A binder at this site has to satisfy two kinds of chemistry at once. The target's strands expose aliphatic and aromatic side chains, which favor burial, right beside charged and polar groups, which give up their water at a cost unless they find a partner. The target is a CYTH domain-containing protein from Bacteroidota, possibly a single domain of it, and the binder is a nanobody. Every structure and binding outcome described here is computed rather than measured.

Target sequence: MPKEIERKFLVDKTLWQQLEKPQGTYLRQGYLSTDPARTVRVRIAGERAYLTIKGKTTGISRSEWEYPIPLADARALLDELIPASIEKRRYVIEFEGRHWEVDAFEGANQGLLVAELELQSEEEAFALPPGWTGRYQRMPAM

Starting nanobody: DVQLVESGGGLVQPGGSLRLSCAASESISPFIVMAWYRQGPGEQRELVAVILIPGDEIYADSVKGRFTISRDNAKNMVYLLMSNLRPEDTAVYYCNRSDRAPWGQGTQVTVSS

Here is the predicted structure of the unmutated complex.
Amino acid sequence: MPKEIERKFLVDKTLWQQLEKPQGTYLRQGYLSTDPARTVRVRIAGERAYLTIKGKTTGISRSEWEYPIPLADARALLDELIPASIEKRRYVIEFEGRHWEVDAFEGANQGLLVAELELQSEEEAFALPPGWTGRYQRMPAM
Amino acid sequence: DVQLVESGGGLVQPGGSLRLSCAASESISPFIVMAWYRQGPGEQRELVAVILIPGDEIYADSVKGRFTISRDNAKNMVYLLMSNLRPEDTAVYYCNRSDRAPWGQGTQVTVSS
Repeated sequence: MPKEIERKFLVDKTLWQQLEKPQGTYLRQGYLSTDPARTVRVRIAGERAYLTIKGKTTGISRSEWEYPIPLADARALLDELIPASIEKRRYVIEFEGRHWEVDAFEGANQGLLVAELELQSEEEAFALPPGWTGRYQRMPAM
Repeated sequence: DVQLVESGGGLVQPGGSLRLSCAASESISPFIVMAWYRQGPGEQRELVAVILIPGDEIYADSVKGRFTISRDNAKNMVYLLMSNLRPEDTAVYYCNRSDRAPWGQGTQVTVSS
């Protein structure tokens, strides 16, 4: 069973602006289903596109299936079937041997910074980069 | 622009609980991230809790384990359930869409014995 195990954190805007950053990837995404038990996401990431299905979160883990789809299909789905999309730029930040994904939200959600770290197990230890705060506790919706 | 109206604040003793509500004047897209902020006396406004799409919740360290953000899209409501309140939680609380003006008037929470 494919699994996603992930921690999320808030990032201080001032410290983020001071950080030297790689080039980010533009993401545009939307949901055909936001049901917590079965989400269906369409995402454009740069010049690639994906259809992602996720199961219900238990703890910080959830089942995940992700399929590449044609970019033209992703555009059509987002334009025709999804009433509003989420836009963000994703930066990959290396810290102490780990790949942190920092999403700088754009458009309707501009001003939000969220860092994500994928883990191999729920008990995995890691160090936080300086100035990154908050702790994600995945809570079942409903 | 959608208007957001905060309510549910008040005076409470340490250890007490309050439930804050945020009413939207019209339907907010379920794809817009909603959050609670607070501003204590003489302090900068700080992000307290975020509810992401499709429902992931992130909390500031100072409130983790004591506060719960939730959202009811059918009622155009966002909530902040606060428990085990401390004097340090005294602030005006605001809900918002990703730190964007205009801000509502907020709701005052005062934790004092």

Numbering runs sequentially along each chain, without an antibody scheme. Each candidate makes replacements in the parent, the best nanobody so far, and is compared with it.

## Candidate 1

What happens with isoleucine in place of Pro54 and arginine in place of Glu57?

Result: Computed binding stays about level, and the starting design remains the parent. In CDR2, Ile54 keeps proline's contact with target Thr39 and adds Tyr31 and Thr34. Arg57 pairs its backbone with target Gln137 and rests against Met139, both of which glutamate only grazes. The added contacts bring no evident benefit.

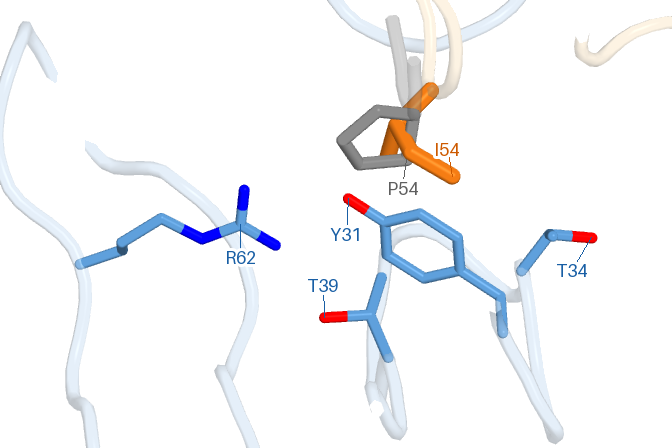
Isoleucine (orange) in place of Pro54 (gray), with target Tyr31, Thr34, Thr39 and Arg62 (blue). The close-ups each come from a single predicted structure, whose polar contacts are dashed; the text counts only contacts that most of the models share.

## Candidate 2

What follows from leucine in place of Phe31, isoleucine in place of Val33 and glutamate in place of Asp99?

Result: Predicted affinity is essentially unchanged. In CDR1, Leu31 still covers target Tyr31, Ala84 and Ile86 but loses Thr34 and a backbone hydrogen bond to Asn109, while Ile33 adds target Phe105. In CDR3, Glu99 preserves the salt bridge to target Lys13.

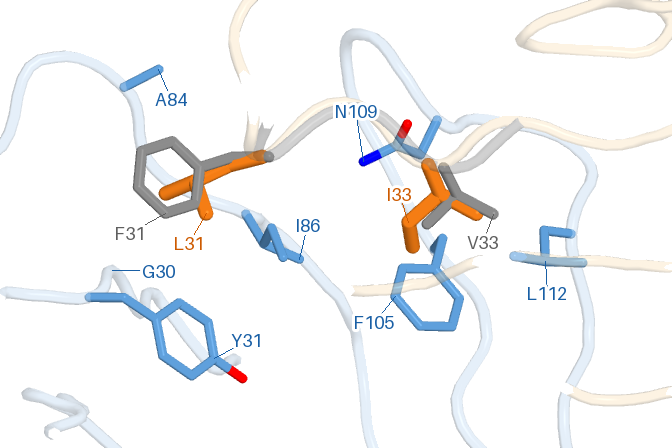
Leucine in place of Phe31 and isoleucine in place of Val33, near target Tyr31, Ile86 and Phe105.

## Candidate 3

How does the nanobody fare with glutamine in place of Phe31, methionine in place of Ile32 and tyrosine in place of Pro54?

Result: It is predicted to bind about as well as the parent. Gln31 trades much of phenylalanine's packing for a hydrogen bond to the backbone of target Tyr31. Met32 loses target Ala108, while Tyr54 adds target Tyr31. Gains and losses may cancel.

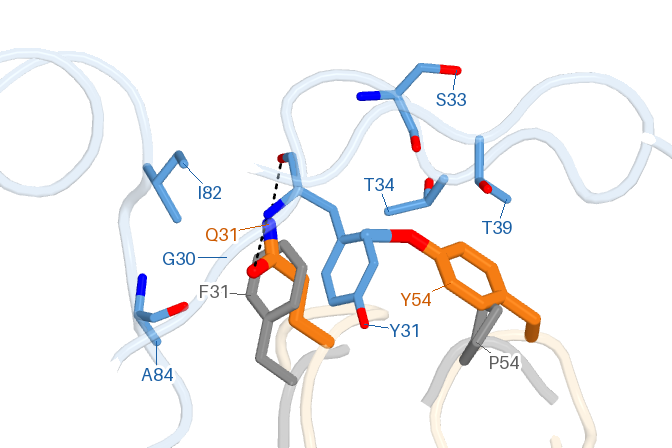
Glutamine in place of Phe31 and tyrosine in place of Pro54, near target Gly30, Tyr31 and Thr39.

## Candidate 4

What about tryptophan in place of Asp56, methionine in place of Ile58 and serine in place of Asp99?

Result: Computed binding goes down sharply, and no reliable bound arrangement emerges. In the parent, Asp56 forms salt bridges with target Lys8 and Arg138, Asp99 with target Lys13, and Ile58 lies against target Lys8, Leu10 and Val114. Removing both carboxylates plausibly leaves these positive charges unpaired, though no replacement is tested alone.

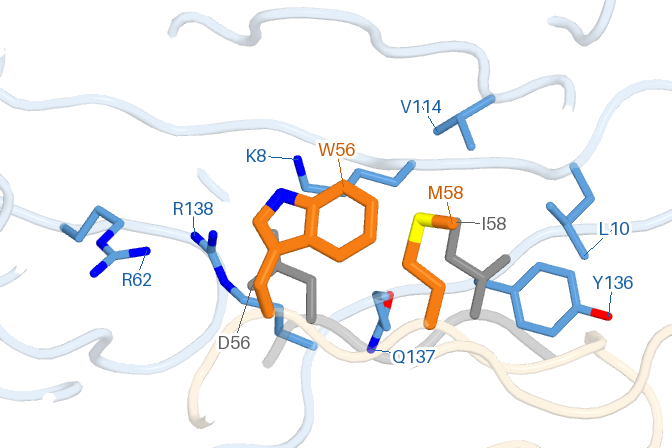
Methionine in place of Ile58 and tryptophan in place of Asp56, with target Lys8, Leu10 and Arg138.

## Candidate 5

What comes of glutamine in place of Ile58, arginine in place of Ser98 and aspartate in place of Arg100?

Result: This is a poorer predicted binder, and its pose shifts. Polar Gln58 keeps target Lys8 and Val114 but loses nonpolar Leu10. In CDR3, Arg98 only brushes target Asn109, where serine packs, and Asp100 lacks arginine's hydrogen bonds to the target backbone at Gly107 and Ala108. Any of these losses could contribute.

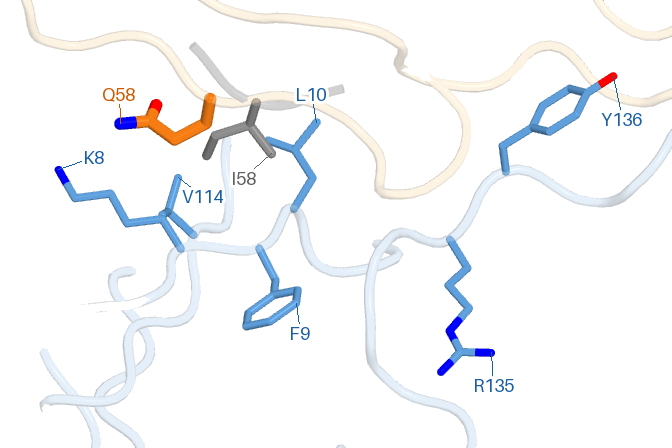
Glutamine in place of Ile58, near target Lys8, Leu10 and Val114.

## Candidate 6

What is the effect of leucine in place of Phe31 and methionine in place of Leu52?

Result: The pair is expected neither to help nor to hurt. Leu31 exchanges target Thr34 for Ser85 and keeps the other contacts. Met52 loosens the contact with target Val114, which this parent appears to tolerate.

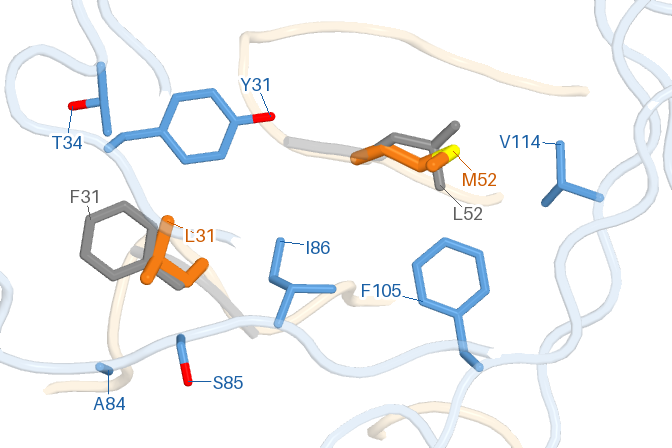
Leucine in place of Phe31 and methionine in place of Leu52, near target Ser85, Phe105 and Val114.

## Candidate 7

What happens with leucine in place of Ile32 and glutamate in place of Asp56?

Result: The candidate is predicted to bind more tightly and becomes the parent. Residue 32 leaves target Ala108 for Tyr31, Ser85 and Ile86, while the neighboring Phe31 loses steady contact. Glu56 keeps the salt bridge to target Lys8 and switches from Arg138 to Arg62. Binder Val33 gains target Phe105, and CDR3 adds backbone hydrogen bonds to target Asn109 and Gln110. Leucine's different branching may fit the nonpolar patch, and glutamate's extra carbon may improve its reach, but the two effects cannot be separated.

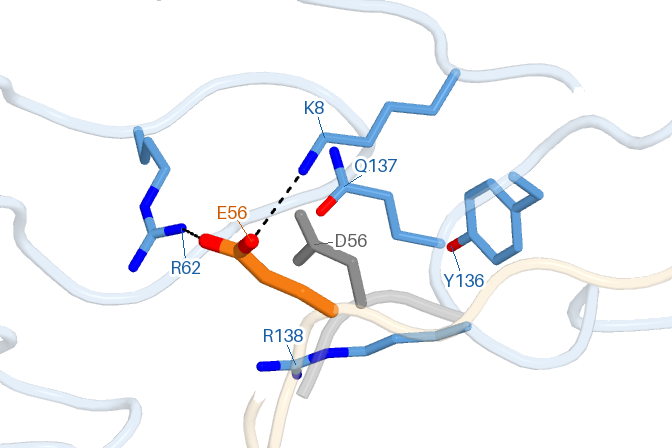
Glutamate in place of Asp56, near target Lys8, Arg62 and Arg138.

## Candidate 8

How does this parent respond to isoleucine in place of Val33 and threonine in place of Glu57?

Result: These replacements are expected to reduce affinity. Ile33 trades target Ile86 for Leu112 and a backbone hydrogen bond to Asn109. Thr57 loses the backbone pairing with target Gln137, and CDR3's new hydrogen bonds disappear. The lost backbone pairing may outweigh the gains.

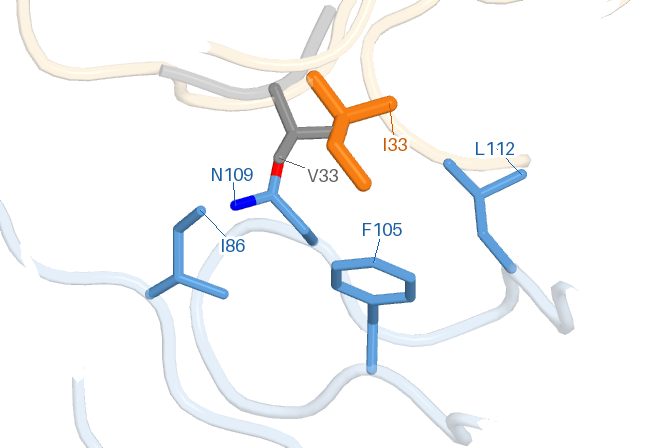
Isoleucine in place of Val33, near target Ile86, Phe105, Asn109 and Leu112.

## Candidate 9

What if isoleucine in place of Val33 comes with methionine in place of Leu52?

Result: Computed binding goes down. Ile33 again trades target Ile86 for Leu112, and Met52 moves from target Phe105 to Ile86. The nanobody shifts, taking Leu32 off target Tyr31, Ser85 and Ile86. Both replacements appear in neutral candidates earlier, so their effect may depend on the surrounding sequence.

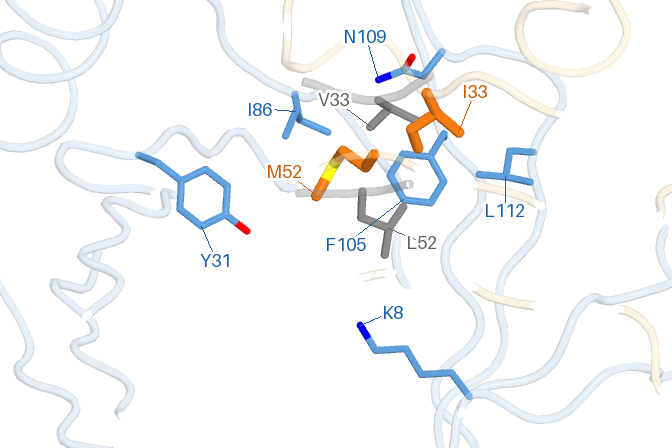
Isoleucine in place of Val33 and methionine in place of Leu52, near target Ile86, Phe105 and Leu112.

## Candidate 10

What follows from alanine in place of Phe31 and alanine in place of Leu52?

Result: The nanobody is predicted to bind far more weakly. Ala31 gains contacts with target Ala84, Ser85 and Asn109, but Ala52 no longer reaches target Phe105. The pose changes and binder Leu32 leaves its patch, suggesting that bulk at position 52 helps seat both loops.

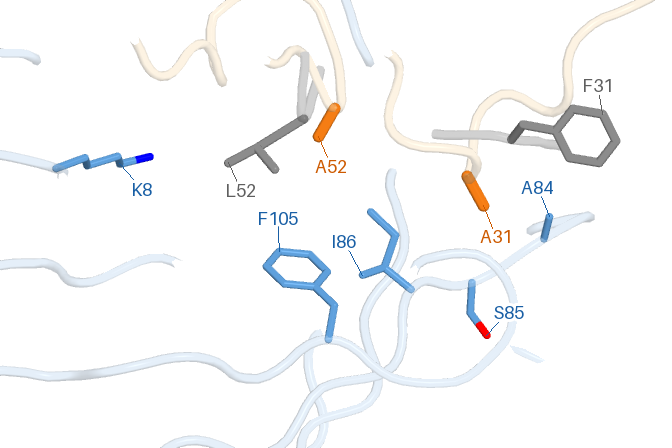
Alanine in place of both Phe31 and Leu52, near target Ala84, Ser85, Ile86 and Phe105.

## Candidate 11

What about valine in place of Leu52, glycine in place of Glu57 and arginine in place of Ser98?

Result: The combination is expected to hurt. In a shifted pose, the shorter Val52 only skims target Phe105, Gly57 loses the backbone pairing with target Gln137, and Arg98 keeps target Asn109 but not Gln110. Glycine's flexibility may also loosen CDR2.

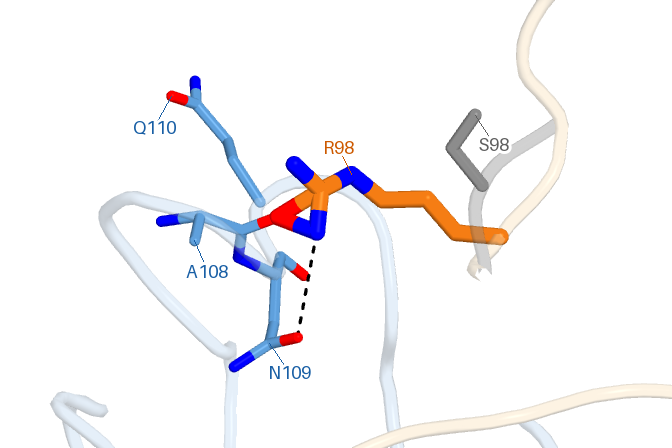
Arginine in place of Ser98, near target Ala108, Asn109 and Gln110, with the parent laid onto the new pose.

## Candidate 12

What comes of proline in place of Val33, lysine in place of Leu52 and methionine in place of Ile53?

Result: A poorer predicted binder emerges. Pro33 and Met53 retain their predecessors' packing. Lys52 gives up target Phe105 for a salt bridge with Glu116, but also lies close to target Lys8 and Lys88. Repulsion and lost nonpolar contact may outweigh that bridge, and the altered pose draws Leu32 away from target Tyr31 and Ser85.

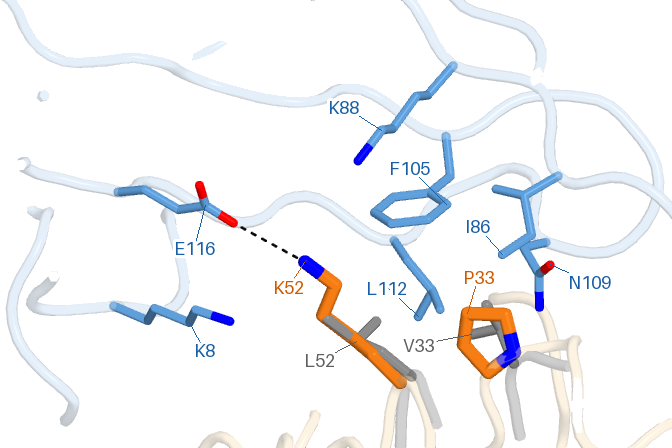
Proline in place of Val33 and lysine in place of Leu52, near target Lys8, Lys88, Phe105 and Glu116.

## Candidate 13

What is the effect of isoleucine in place of Gly55 and glycine in place of Ser98?

Result: Computed binding holds about steady, so the parent stays. Ile55 gains contact with target Pro36, while Gly98 largely gives up serine's packing against target Asn109 and Gln110. The gain in CDR2 may offset the loss in CDR3.

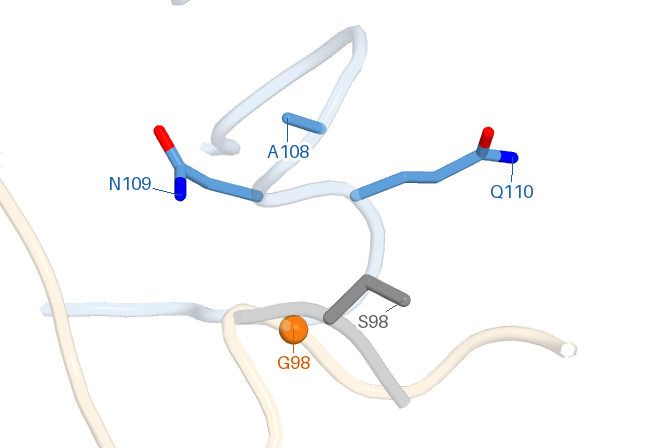
Glycine in place of Ser98, near target Ala108, Asn109 and Gln110.

## Candidate 14

How does the nanobody fare with proline in place of Leu32 and aspartate in place of Leu52?

Result: It is predicted to bind more weakly. Pro32 keeps target Ile86 but loses Tyr31 and Ser85. Asp52 loses target Phe105 and finds no lasting partner, probably because a short, charged side chain is a poor match for an aromatic surface.

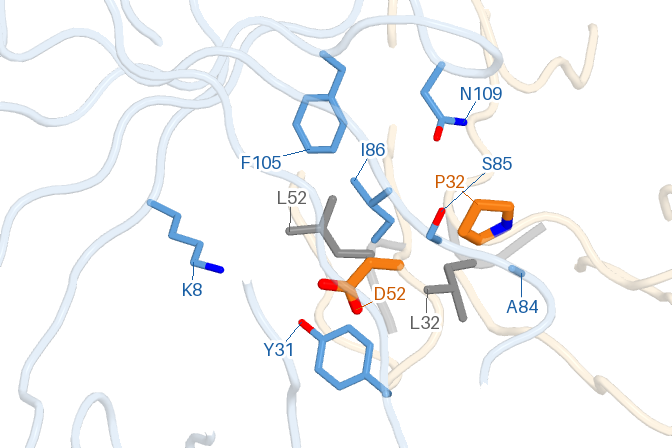
Proline in place of Leu32 and aspartate in place of Leu52, near target Tyr31, Ile86 and Phe105.

## Candidate 15

What happens with leucine in place of Val50, glycine in place of Leu52 and valine in place of Tyr59?

Result: The set is expected to reduce affinity greatly. All three CDR2 positions end up without stable contact, though only Leu52, against target Phe105, is well packed beforehand. As in the candidate with Ala52, the nanobody shifts and Leu32 leaves its patch. This points to lost bulk at position 52, without clearing the other replacements.

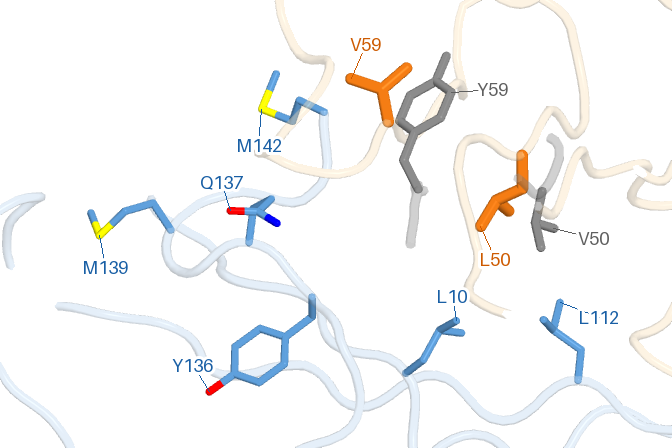
Valine in place of Tyr59 and leucine in place of Val50, with target Leu10, Leu112 and Tyr136.

## Candidate 16

What follows from asparagine in place of Pro30, valine in place of Ile53 and valine in place of Arg100?

Result: Computed binding goes up, and this candidate becomes the parent. In CDR1, Asn30 settles against target Pro83 and Ala84, where proline only grazes Ala84. Val53 keeps target Tyr31 and Thr34, while Val100 has less contact with target Gln110 than arginine does. The new packing at position 30 is a possible cause, but no candidate isolates it.

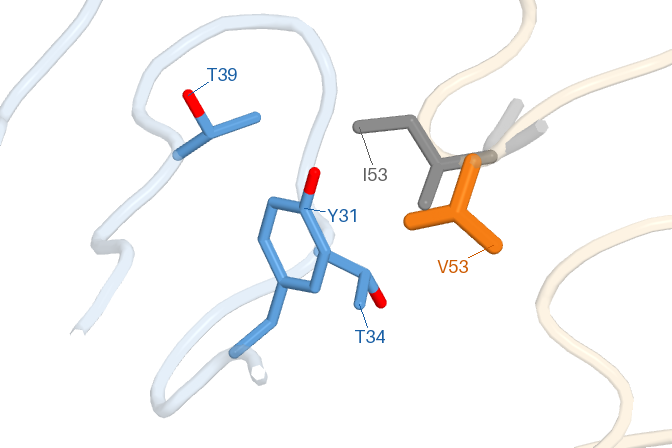
Valine in place of Ile53, near target Tyr31, Thr34 and Thr39.

## Candidate 17

What about threonine in place of Gly55 and arginine in place of Glu56?

Result: The pair is expected to hurt. Thr55 gains target Pro36, much as isoleucine does in a neutral candidate. Arg56, however, puts a positive charge beside target Lys8 and Arg62, where glutamate forms salt bridges. The charge reversal is the likelier cause, even though it removes the like-charge encounter with target Glu6.

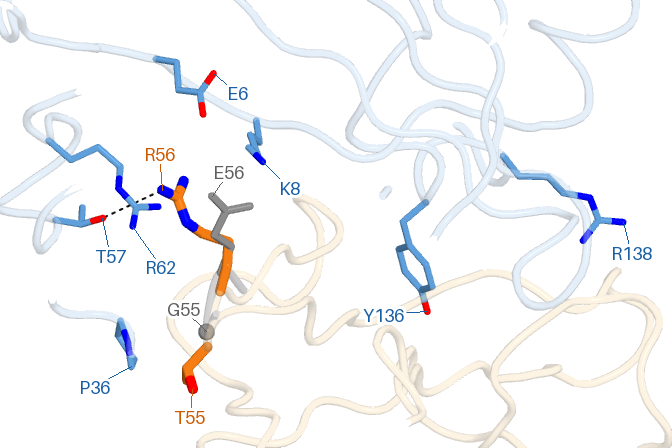
Arginine in place of Glu56 and threonine in place of Gly55, near target Glu6, Lys8, Pro36 and Arg62.

## What the predictions favor

Candidate 16 is the best design overall and a far better predicted binder than the start, with a confidently modelled interface. It carries Leu32 and Glu56 from candidate 7, plus Asn30, Val53 and Val100.

Final nanobody: DVQLVESGGGLVQPGGSLRLSCAASESISNFLVMAWYRQGPGEQRELVAVILVPGEEIYADSVKGRFTISRDNAKNMVYLLMSNLRPEDTAVYYCNRSDVAPWGQGTQVTVSS

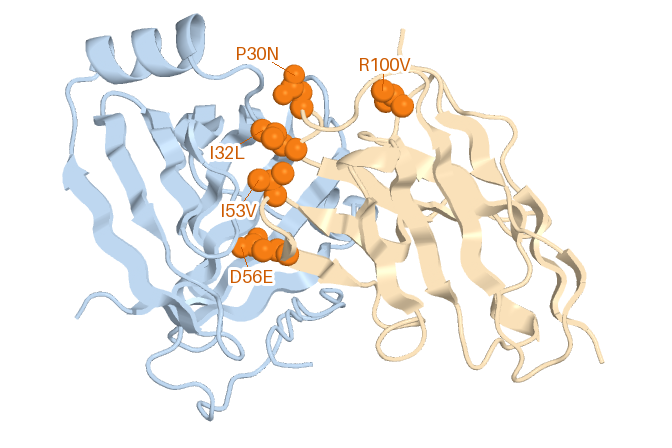
The final complex, with the target pale blue, the nanobody pale orange and side chains that differ from the start as orange spheres.

The predictions favor a core of aliphatic binder side chains: Leu32 on target Tyr31 and Ile86, Val33 and Leu52 on target Phe105, and Ile58 on target Leu10 and Val114. Around it, binder Asn30 meets target Pro83 and Ala84, and the small Val53 suffices for target Tyr31 and Thr34.

They also favor acidic residues opposite the target's positive charges, with Glu56 facing target Lys8 and Arg62, and Asp99 facing target Lys13. Backbone hydrogen bonds from CDR3 to target Asn109 and Gln110 complete the interface. Binder positions 31 and 54 appear more permissive, at least in the starting design.

The changes to avoid, inferred from replacements made in combination, are shrinking or charging binder position 52, removing or reversing the acidic charges, and drawing Leu32 off its patch. Extra contacts at the rim do not make up for these losses in predicted binding.